Tuning a nanobody against an ASCH domain protein

The target is an ASCH domain-containing protein from the Terrabacteria group: MIISERTAQFGWEDDDGRGMRIIRMIMDGSKTATCSPMFSYTEDELAEIYANKDQIVTVIDKDERPWCNIRMLDVFETPFGDPDPRLVSGEGAGEDAEKFRQDHRLEWKDWFEEQGYALTEQMMLVAEVFELVEVAE

The starting binder is a nanobody: QVQLQESGGGLVQAGGSLRLSCAASGTIRIIDGMGWYRQAPGKEREFVATITVRGRTKYADSVKGRFTISRDNAKNTVYLQMNSLKPEDTAVYYCAVRTLVANTRRYWGQGTQVTVSS

Structure prediction before any mutation:
């Protein structure tokens, strides 16, 4: 597998295996999108994410080990309260936007509470939609 | 831009103590975790300790009971208290922070040298 200079890293030492679960879902095709709150990006990071559109990105783990290549098909903004269907289905919620919202309320709860942010329906997300290209040996 | 400034490294005799500090500055929206890694000559970088915003800690087995990680959330600063230092602890120590994003973003400091002489 050719390693891209563009990377997407998932995981860290204290994540209860979440990073590797995400990587495995990408590799088995059950995850084809990801998102974060738009405000969590710096301006430079946001520009970098948008520059990945139509590019090959190498998925790496917390130790920077490569696992697979994806092609970034689209990068766009969508509100949490009315999320784009490609994001909803790509995150494993099928057509169920409320399941998508509830899953992310649980996933982000501690981080938002600790930082004093509210997860509102008007909050903008940055969504990345992708396809698996190749799995590393 | 996120910048990490490490301090507190140096030369110390075996059995001694050092306290490392790392302050994060620049545009950081949400810091989820802070930690310390180290790299000895000829070895890969290895995990030392992490601490979450709620204070949950994790240590490498090789440093448990001797090293203590702490953080000051108001200052975006992480500390590593290193006691009972051994020559095997000699390494460049790197600060790392990560933010809440769709994929993990991790920012690294430049490193500070810790040398433990016998």
């Amino acid at each position: 597998m050719i390693i891209s200079e563009r990377t997407a890293q998932f995981g860290w030492e204290d994540d209860d295996g979440r990073g590797m679960r995400i990587i495995r879902m990408i590799m088995d095709g059950s995850k084809t999108a990801t998102c974060s709150p738009m405000f969590s990006y710096t301006e430079d990071e946001l520009a970098e994410i948008y520059a990945n559109k139509d590019q090959i990105v190498t998925v790496i783990d917390k130790d920077e080990r490569p696992w697979c290549n994806i092609r970034m098909l689209d990068v766009f903004e969508t509100p949490f309260g009315d999320p784009d269907p490609r994001l909803v289905s790509g995150e494993g919620a099928g057509e169920d936007a409320e399941k998508f919202r509830q899953d992310h309320r649980l996933e982000w709860k501690d981080w938002f509470e600790e930082q004093g942010y509210a997860l509102t329906e008007q909050m903008m997300l940055v969504a990345e939609v992708f396809e698996l290209v190749e799995v590393a040996e | 831009q996120v910048q990490l400034q490490e301090s507190g490294g140096g030369l110390v005799q075996a059995g001694g103590s050092l306290r490392l500090s790392c302050a994060a500055s620049g545009t950081i929206r949400i810091i989820d975790g802070m930690g310390w890694y180290r790299q000895a000559p000829g070895k890969e970088r290895e995990f030392v300790a992490t601490i979450t915003v709620r204070g949950r800690t994790k240590y490498a087995d090789s440093v448990k009971g001797r090293f203590t990680i702490s953080r000051d959330n108001a200052k975006n600063t992480v500390y590593l208290q290193m006691n009972s230092l051994k020559p095997e602890d000699t390494a460049v120590y790197y600060c790392a922070v990560r933010t809440l994003v769709a994929n993990t973003r991790r920012y690294w400091g430049q490193g500070t040298q810790v040398t433990v002489s016998s």

The site on the target combines a strand and loop running from Thr7 to Asp16 with helical surfaces around Phe39, Glu45 and Trp111. The nanobody meets it with all three CDR loops and a little framework. Numbering is sequential along each chain, rather than by an antibody scheme.

All structures and binding effects here are computed, not measured. Every substitution is in the binder, and each mutant is compared with the baseline, the best design so far.

1. Does Leu100Phe + Thr104Phe + Tyr107Trp help or hurt? It hurts, in the prediction. In CDR3, Phe100 keeps the target's Trp108 and Trp111 but loses Phe112 and a backbone hydrogen bond to Ser40. Phe104 gives up threonine's backbone pairing with target Gln9, and Trp107 lets go of Glu45. The larger rings seem to fit poorly together.

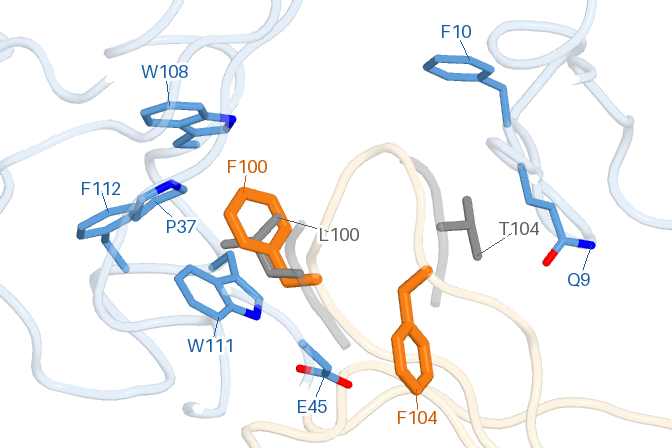
Leu100Phe and Thr104Phe near target Gln9, Trp108 and Trp111, with old side chains gray, new ones orange and target residues blue. Each close-up shows one of several predicted models, with close polar atoms joined by dashes; the text counts only contacts that most of the models share.

2. Does Arg29Val + Val53Ala + Arg98Glu + Leu100Val damage binding? It does; predicted binding suffers. The shorter side chains at 29 and 53 no longer reach the target's Phe39 and Glu114. Val100 trades the target's Trp108, Trp111 and Phe112 for Trp12, while Glu98 only grazes Trp12 and the like-charged Glu13. Lost packing is a plausible cause.

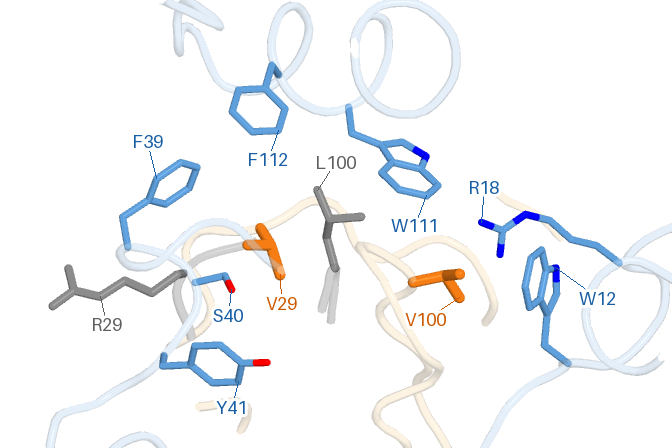
Leu100Val and Arg29Val with target Trp12, Phe39, Trp111 and Phe112.

3. How would Asp32Asn + Thr52Ser + Val53Ala change engagement with the target? The modelled engagement is about the same. Asn32 in CDR1 loses aspartate's hydrogen bond and packing with target Trp111. In CDR2, Ala53 still touches target Glu114, and Ser52 sheds only a marginal contact with Asp14. These losses appear tolerable, so the starting design stays.

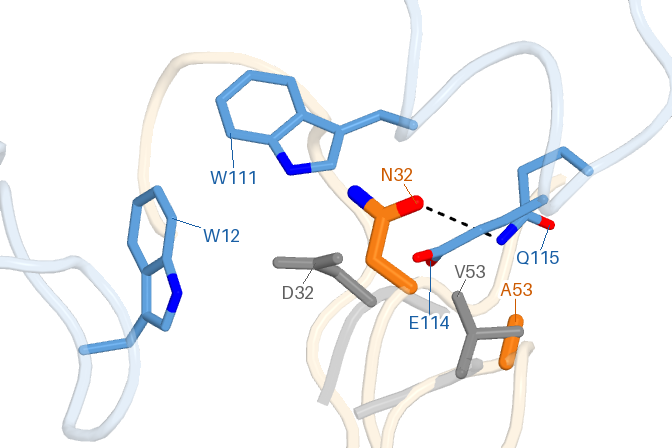
Val53Ala and Asp32Asn with target Trp111 and Glu114.

4. Were the binder to carry Val53Ser + Asn103Arg + Arg105Phe, how would it fare? Likely better than the baseline, by prediction. Ser53 turns a packing contact with target Glu114 into a hydrogen bond. Arg103 keeps asparagine's packing on target Ala8 and Phe10, and its longer, charged side chain adds a salt bridge to Glu128 and a hydrogen bond to the Thr7 backbone. Phe105 gives up a salt bridge with target Glu48 to lie against Tyr41, Glu45 and Ile49, a partly hydrophobic surface that should suit a ring. All three substitutions carry forward.

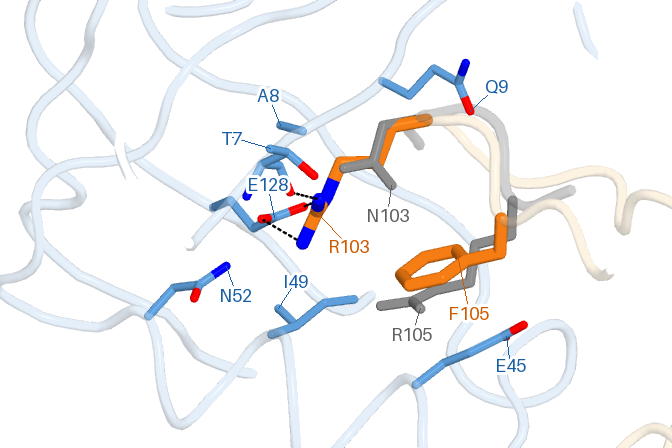
Asn103Arg and Arg105Phe with target Thr7, Ala8, Glu45, Ile49 and Glu128.

5. With Gly33Ala + Thr104Val, does binding drop? Yes, the computed binding drops. Val104 keeps the backbone pairing with target Gln9 but lacks the hydroxyl to bond with Gly11. Position 33 makes no lasting target contact either way, so any cost of its added methyl would be indirect. The two effects cannot be separated here.

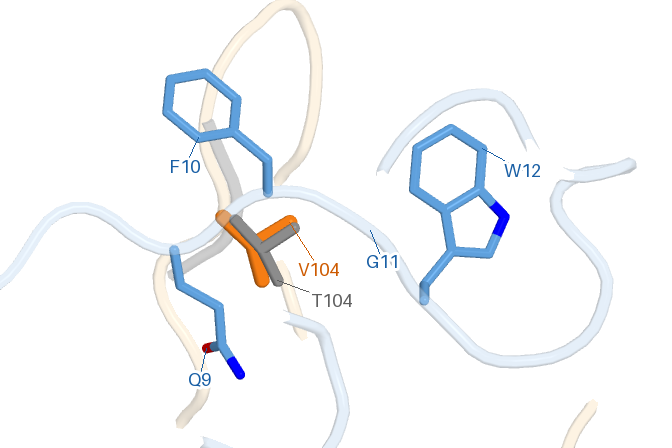
Thr104Val beside target Gln9, Phe10, Gly11 and Trp12.

6. Does Ile30Phe + Arg106Glu help or hurt? It is predicted to hurt badly. Phe30 retains the target's Phe39, Trp111 and Gln115, though not Tyr117. Reversing the charge at 106 removes a salt bridge to target Glu13 and a hydrogen bond to the Lys62 backbone, and puts a carboxylate near Glu64. The binder's Tyr37 and Phe47 also lose Glu13. Charge repulsion is the likelier culprit.

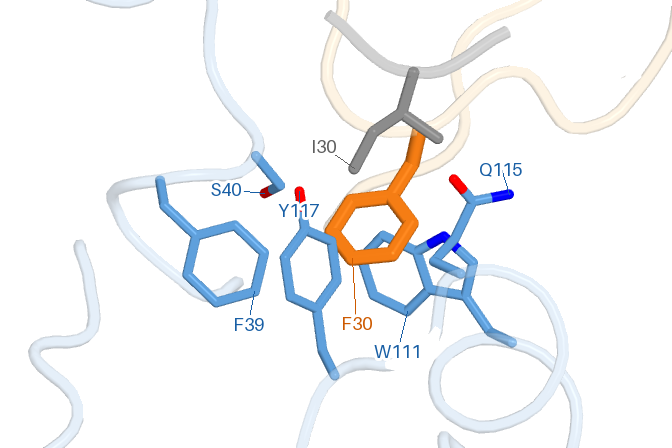
Ile30Phe among target Phe39, Trp111, Gln115 and Tyr117.

7. Does Thr50Ser + Leu100Ile + Arg103His + Thr104Ile damage binding? It does; modelled binding weakens. His103 still packs on target Ala8 and Phe10, but the Glu128 salt bridge becomes a hydrogen bond and the Thr7 contact disappears. Ile100 shifts from target Trp111 to Trp12, Ile104 swaps the Gly11 bond for packing on Trp12, and Ser50 loses a faint touch on Glu13. Histidine may be too short and too weakly charged to replace arginine.

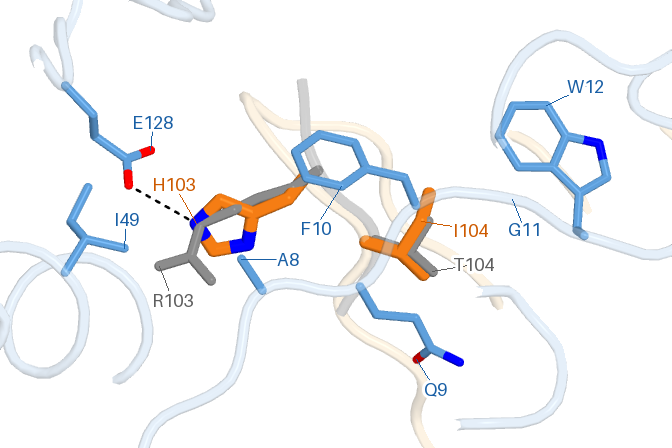
Arg103His and Thr104Ile with target Ala8, Phe10, Trp12 and Glu128.

8. How would Ile30Tyr + Thr99Arg + Arg106Thr + Tyr107Leu change engagement? It is expected to weaken it. Arg99 replaces a hydrogen bond to target Glu45 with a salt bridge and reaches the Ser40 backbone. Tyr30 gains target Ser40 but loses Tyr117. Meanwhile, Thr106 exchanges the target's Glu13 and Lys62 for a hydrogen bond to Gln9, and Leu107 cannot bond to Glu45 as tyrosine did. The losses at 106 and 107 may outweigh the gains.

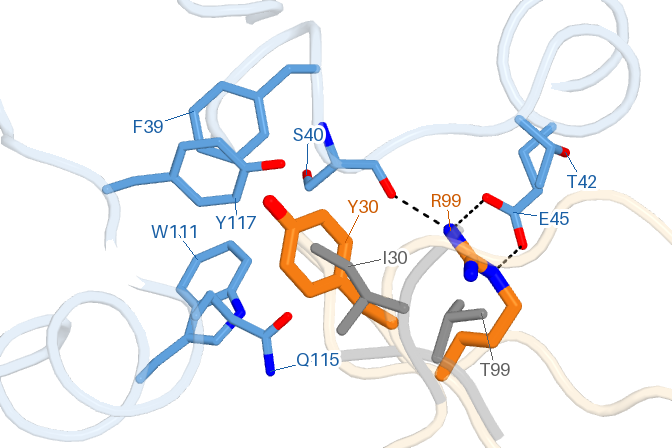
Ile30Tyr and Thr99Arg with target Phe39, Ser40, Glu45 and Trp111.

9. Were the binder to carry Ser53Asn + Lys58Arg + Arg103Ala + Phe105Tyr, how would it fare? Far worse than the baseline, by prediction. The complex has no reliable modelled arrangement, so the new contacts cannot be read. The old residues touched the target's Glu114, Asp14, Glu128 and Tyr41, respectively. Alanine cannot supply the salt bridge at 103, which makes it a suspect, though an unproven one.

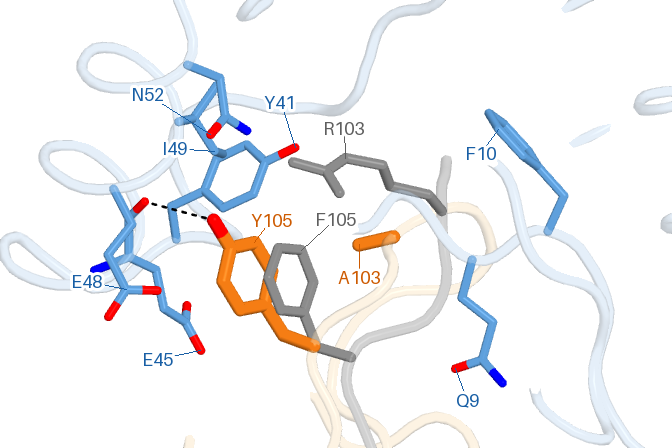
Arg103Ala and Phe105Tyr with target Phe10, Tyr41, Glu45 and Ile49.

10. With Asp32Asn + Arg98Val, does binding drop? No, predicted binding holds roughly steady. Asn32 removes a negative charge near target Glu114, and Val98 packs on target Trp12 as arginine did. Elsewhere, hydrogen bonds are both gained and lost. Neither charge looks essential, and mutant 4 remains the baseline.

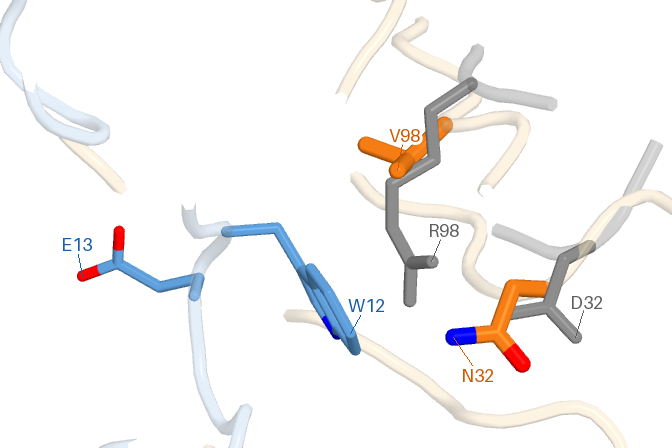
Arg98Val and Asp32Asn beside target Trp12 and Glu13.

11. Does Arg103Asn + Phe105Arg help or hurt? It hurts the computed binding. This restores two starting residues while keeping Ser53. Asn103 loses the target's Glu128 and Thr7, while Arg105 regains Glu48 but leaves Tyr41 and Ile49. That supports the value of Arg103 and Phe105 as a pair, without saying which matters more.

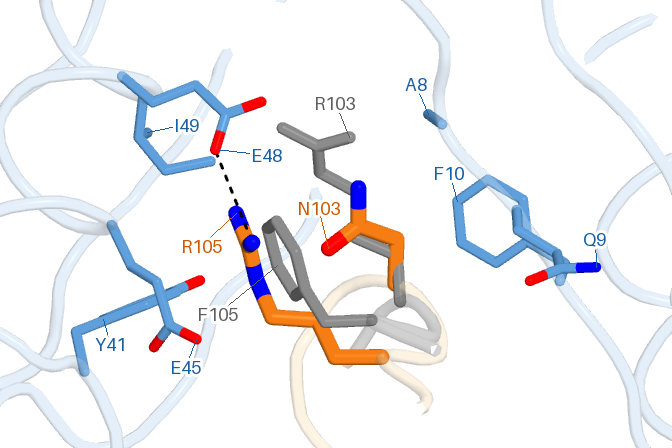
Arg103Asn and Phe105Arg with target Ala8, Phe10, Tyr41, Glu48 and Ile49.

12. Does Ile30Phe + Asp32Asn + Thr99Arg + Leu100Gly damage binding? It doesn't; predicted binding improves. Phe30 keeps isoleucine's partners on the target, Phe39, Trp111, Gln115 and Tyr117, and adds Ser40 and a backbone hydrogen bond to Gln115. Neutral Asn32 packs on target Trp12 and Trp111, and Arg99 again engages Glu45 and Ser40. Gly100 nearly gives up target Trp111, but may leave room for its neighbours to settle. Phe30 and Arg99 each appeared in a losing mutant, so context evidently matters. All four join the baseline.

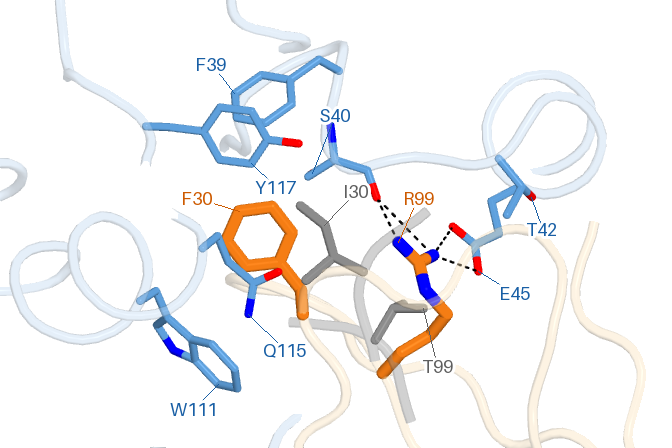
Ile30Phe and Thr99Arg with target Phe39, Ser40, Glu45, Trp111 and Tyr117.

13. How would Arg98Val + Thr104Val change engagement? It strengthens the modelled engagement. Val104 keeps its backbone pairing with target Gln9 and its contact with Trp12, trading the Gly11 bond for packing on Gln9 and Phe10. Val98 keeps only Trp12, shedding arginine's links to the target's Gln9, Glu13 and Lys62, while the binder's Lys58 takes up a salt bridge to Glu13. Compact hydrophobic side chains plausibly suit this aromatic stretch. Neither valine won in its earlier setting, so the credit stays with the pair, which carries forward.

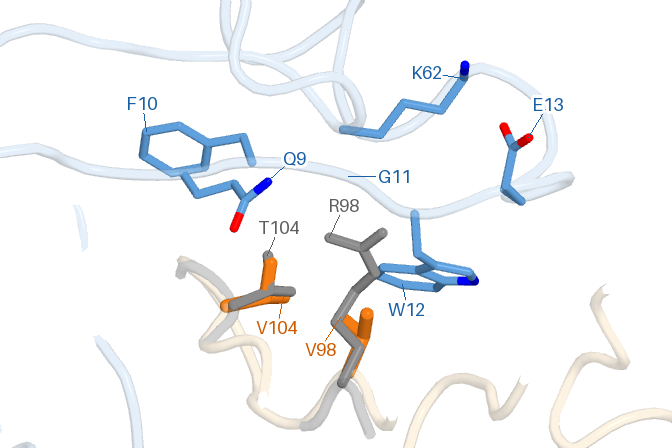
Thr104Val and Arg98Val with target Gln9, Phe10, Trp12 and Glu13.

14. Were the binder to carry Phe30Leu + Val98Pro, how would it fare? Likely far worse than the baseline, in the model. Leu30 loses the target's Phe39, Phe112 and Tyr117, and the neighbouring binder residues Arg29 and Asn32 lose contacts too. Pro98 still packs on target Trp12, but proline restricts the backbone and lacks an amide hydrogen, so it may distort the base of CDR3. Either change could be responsible.

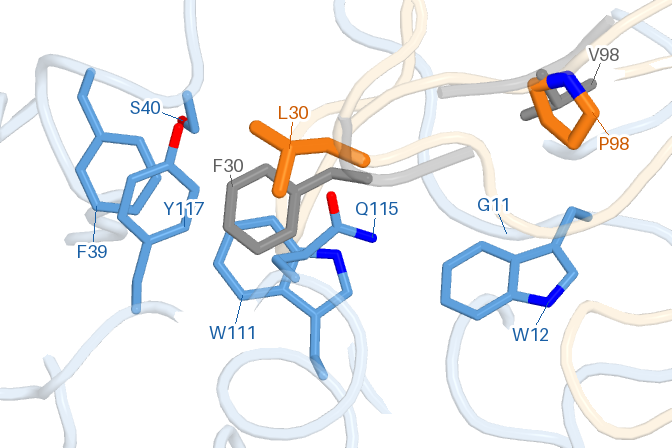
Phe30Leu and Val98Pro with target Trp12, Phe39, Trp111 and Tyr117.

15. With Thr52Gln + Tyr107Trp, does binding drop? No, it is predicted to stay about level. Gln52 exchanges packing on target Asp14 for hydrogen bonds to Trp12 and the Glu13 backbone. Trp107 keeps a hydrogen bond to target Glu45 and adds packing there. Lost CDR1 hydrogen bonds may offset these gains, and the baseline stays.

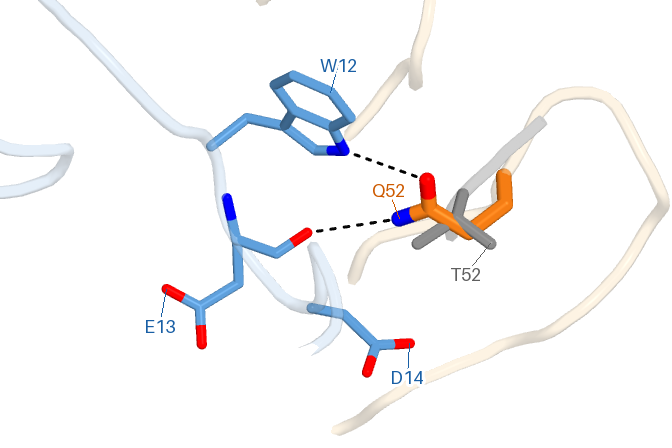
Thr52Gln beside target Trp12, Glu13 and Asp14.

The best design overall is mutant 13, with a confidently modelled interface and far better predicted binding than the start. It carries Ile30Phe + Asp32Asn + Val53Ser + Arg98Val + Thr99Arg + Leu100Gly + Asn103Arg + Thr104Val + Arg105Phe.

Its sequence is: QVQLQESGGGLVQAGGSLRLSCAASGTIRFINGMGWYRQAPGKEREFVATITSRGRTKYADSVKGRFTISRDNAKNTVYLQMNSLKPEDTAVYYCAVVRGVARVFRYWGQGTQVTVSS

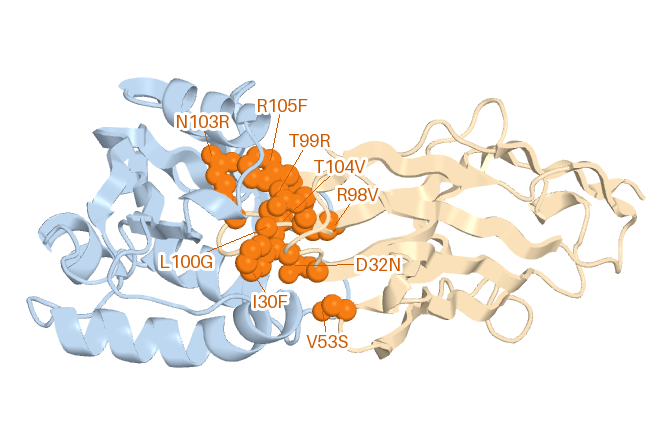
The final complex, with the target pale blue, the binder pale orange and side chains that differ from the start as orange spheres.

So what does this target want? The substitutions came in groups, so the evidence is firmest for combinations. The predictions favor phenylalanine at binder position 30, against the target's Phe39, Trp111 and Tyr117, and at 105, against Tyr41 and Ile49. They favor a neutral residue at 32 and glycine at 100 alongside these, with compact valines at 98 and 104 around target Trp12 and the backbone of 104 paired with Gln9.

For the target's acidic residues, they favor positive partners on the binder: Arg103 for Glu128, Arg99 for Glu45, and the original Arg54, Arg56 and Lys58 for Glu114, Asp14, Asp16 and Glu13. Arg106 and a hydrogen-bonding ring at 107 also look worth keeping. The predictions argue against shortening 103, making 106 acidic, placing a bulky ring at 104, and combining a smaller residue at 30 with proline at 98.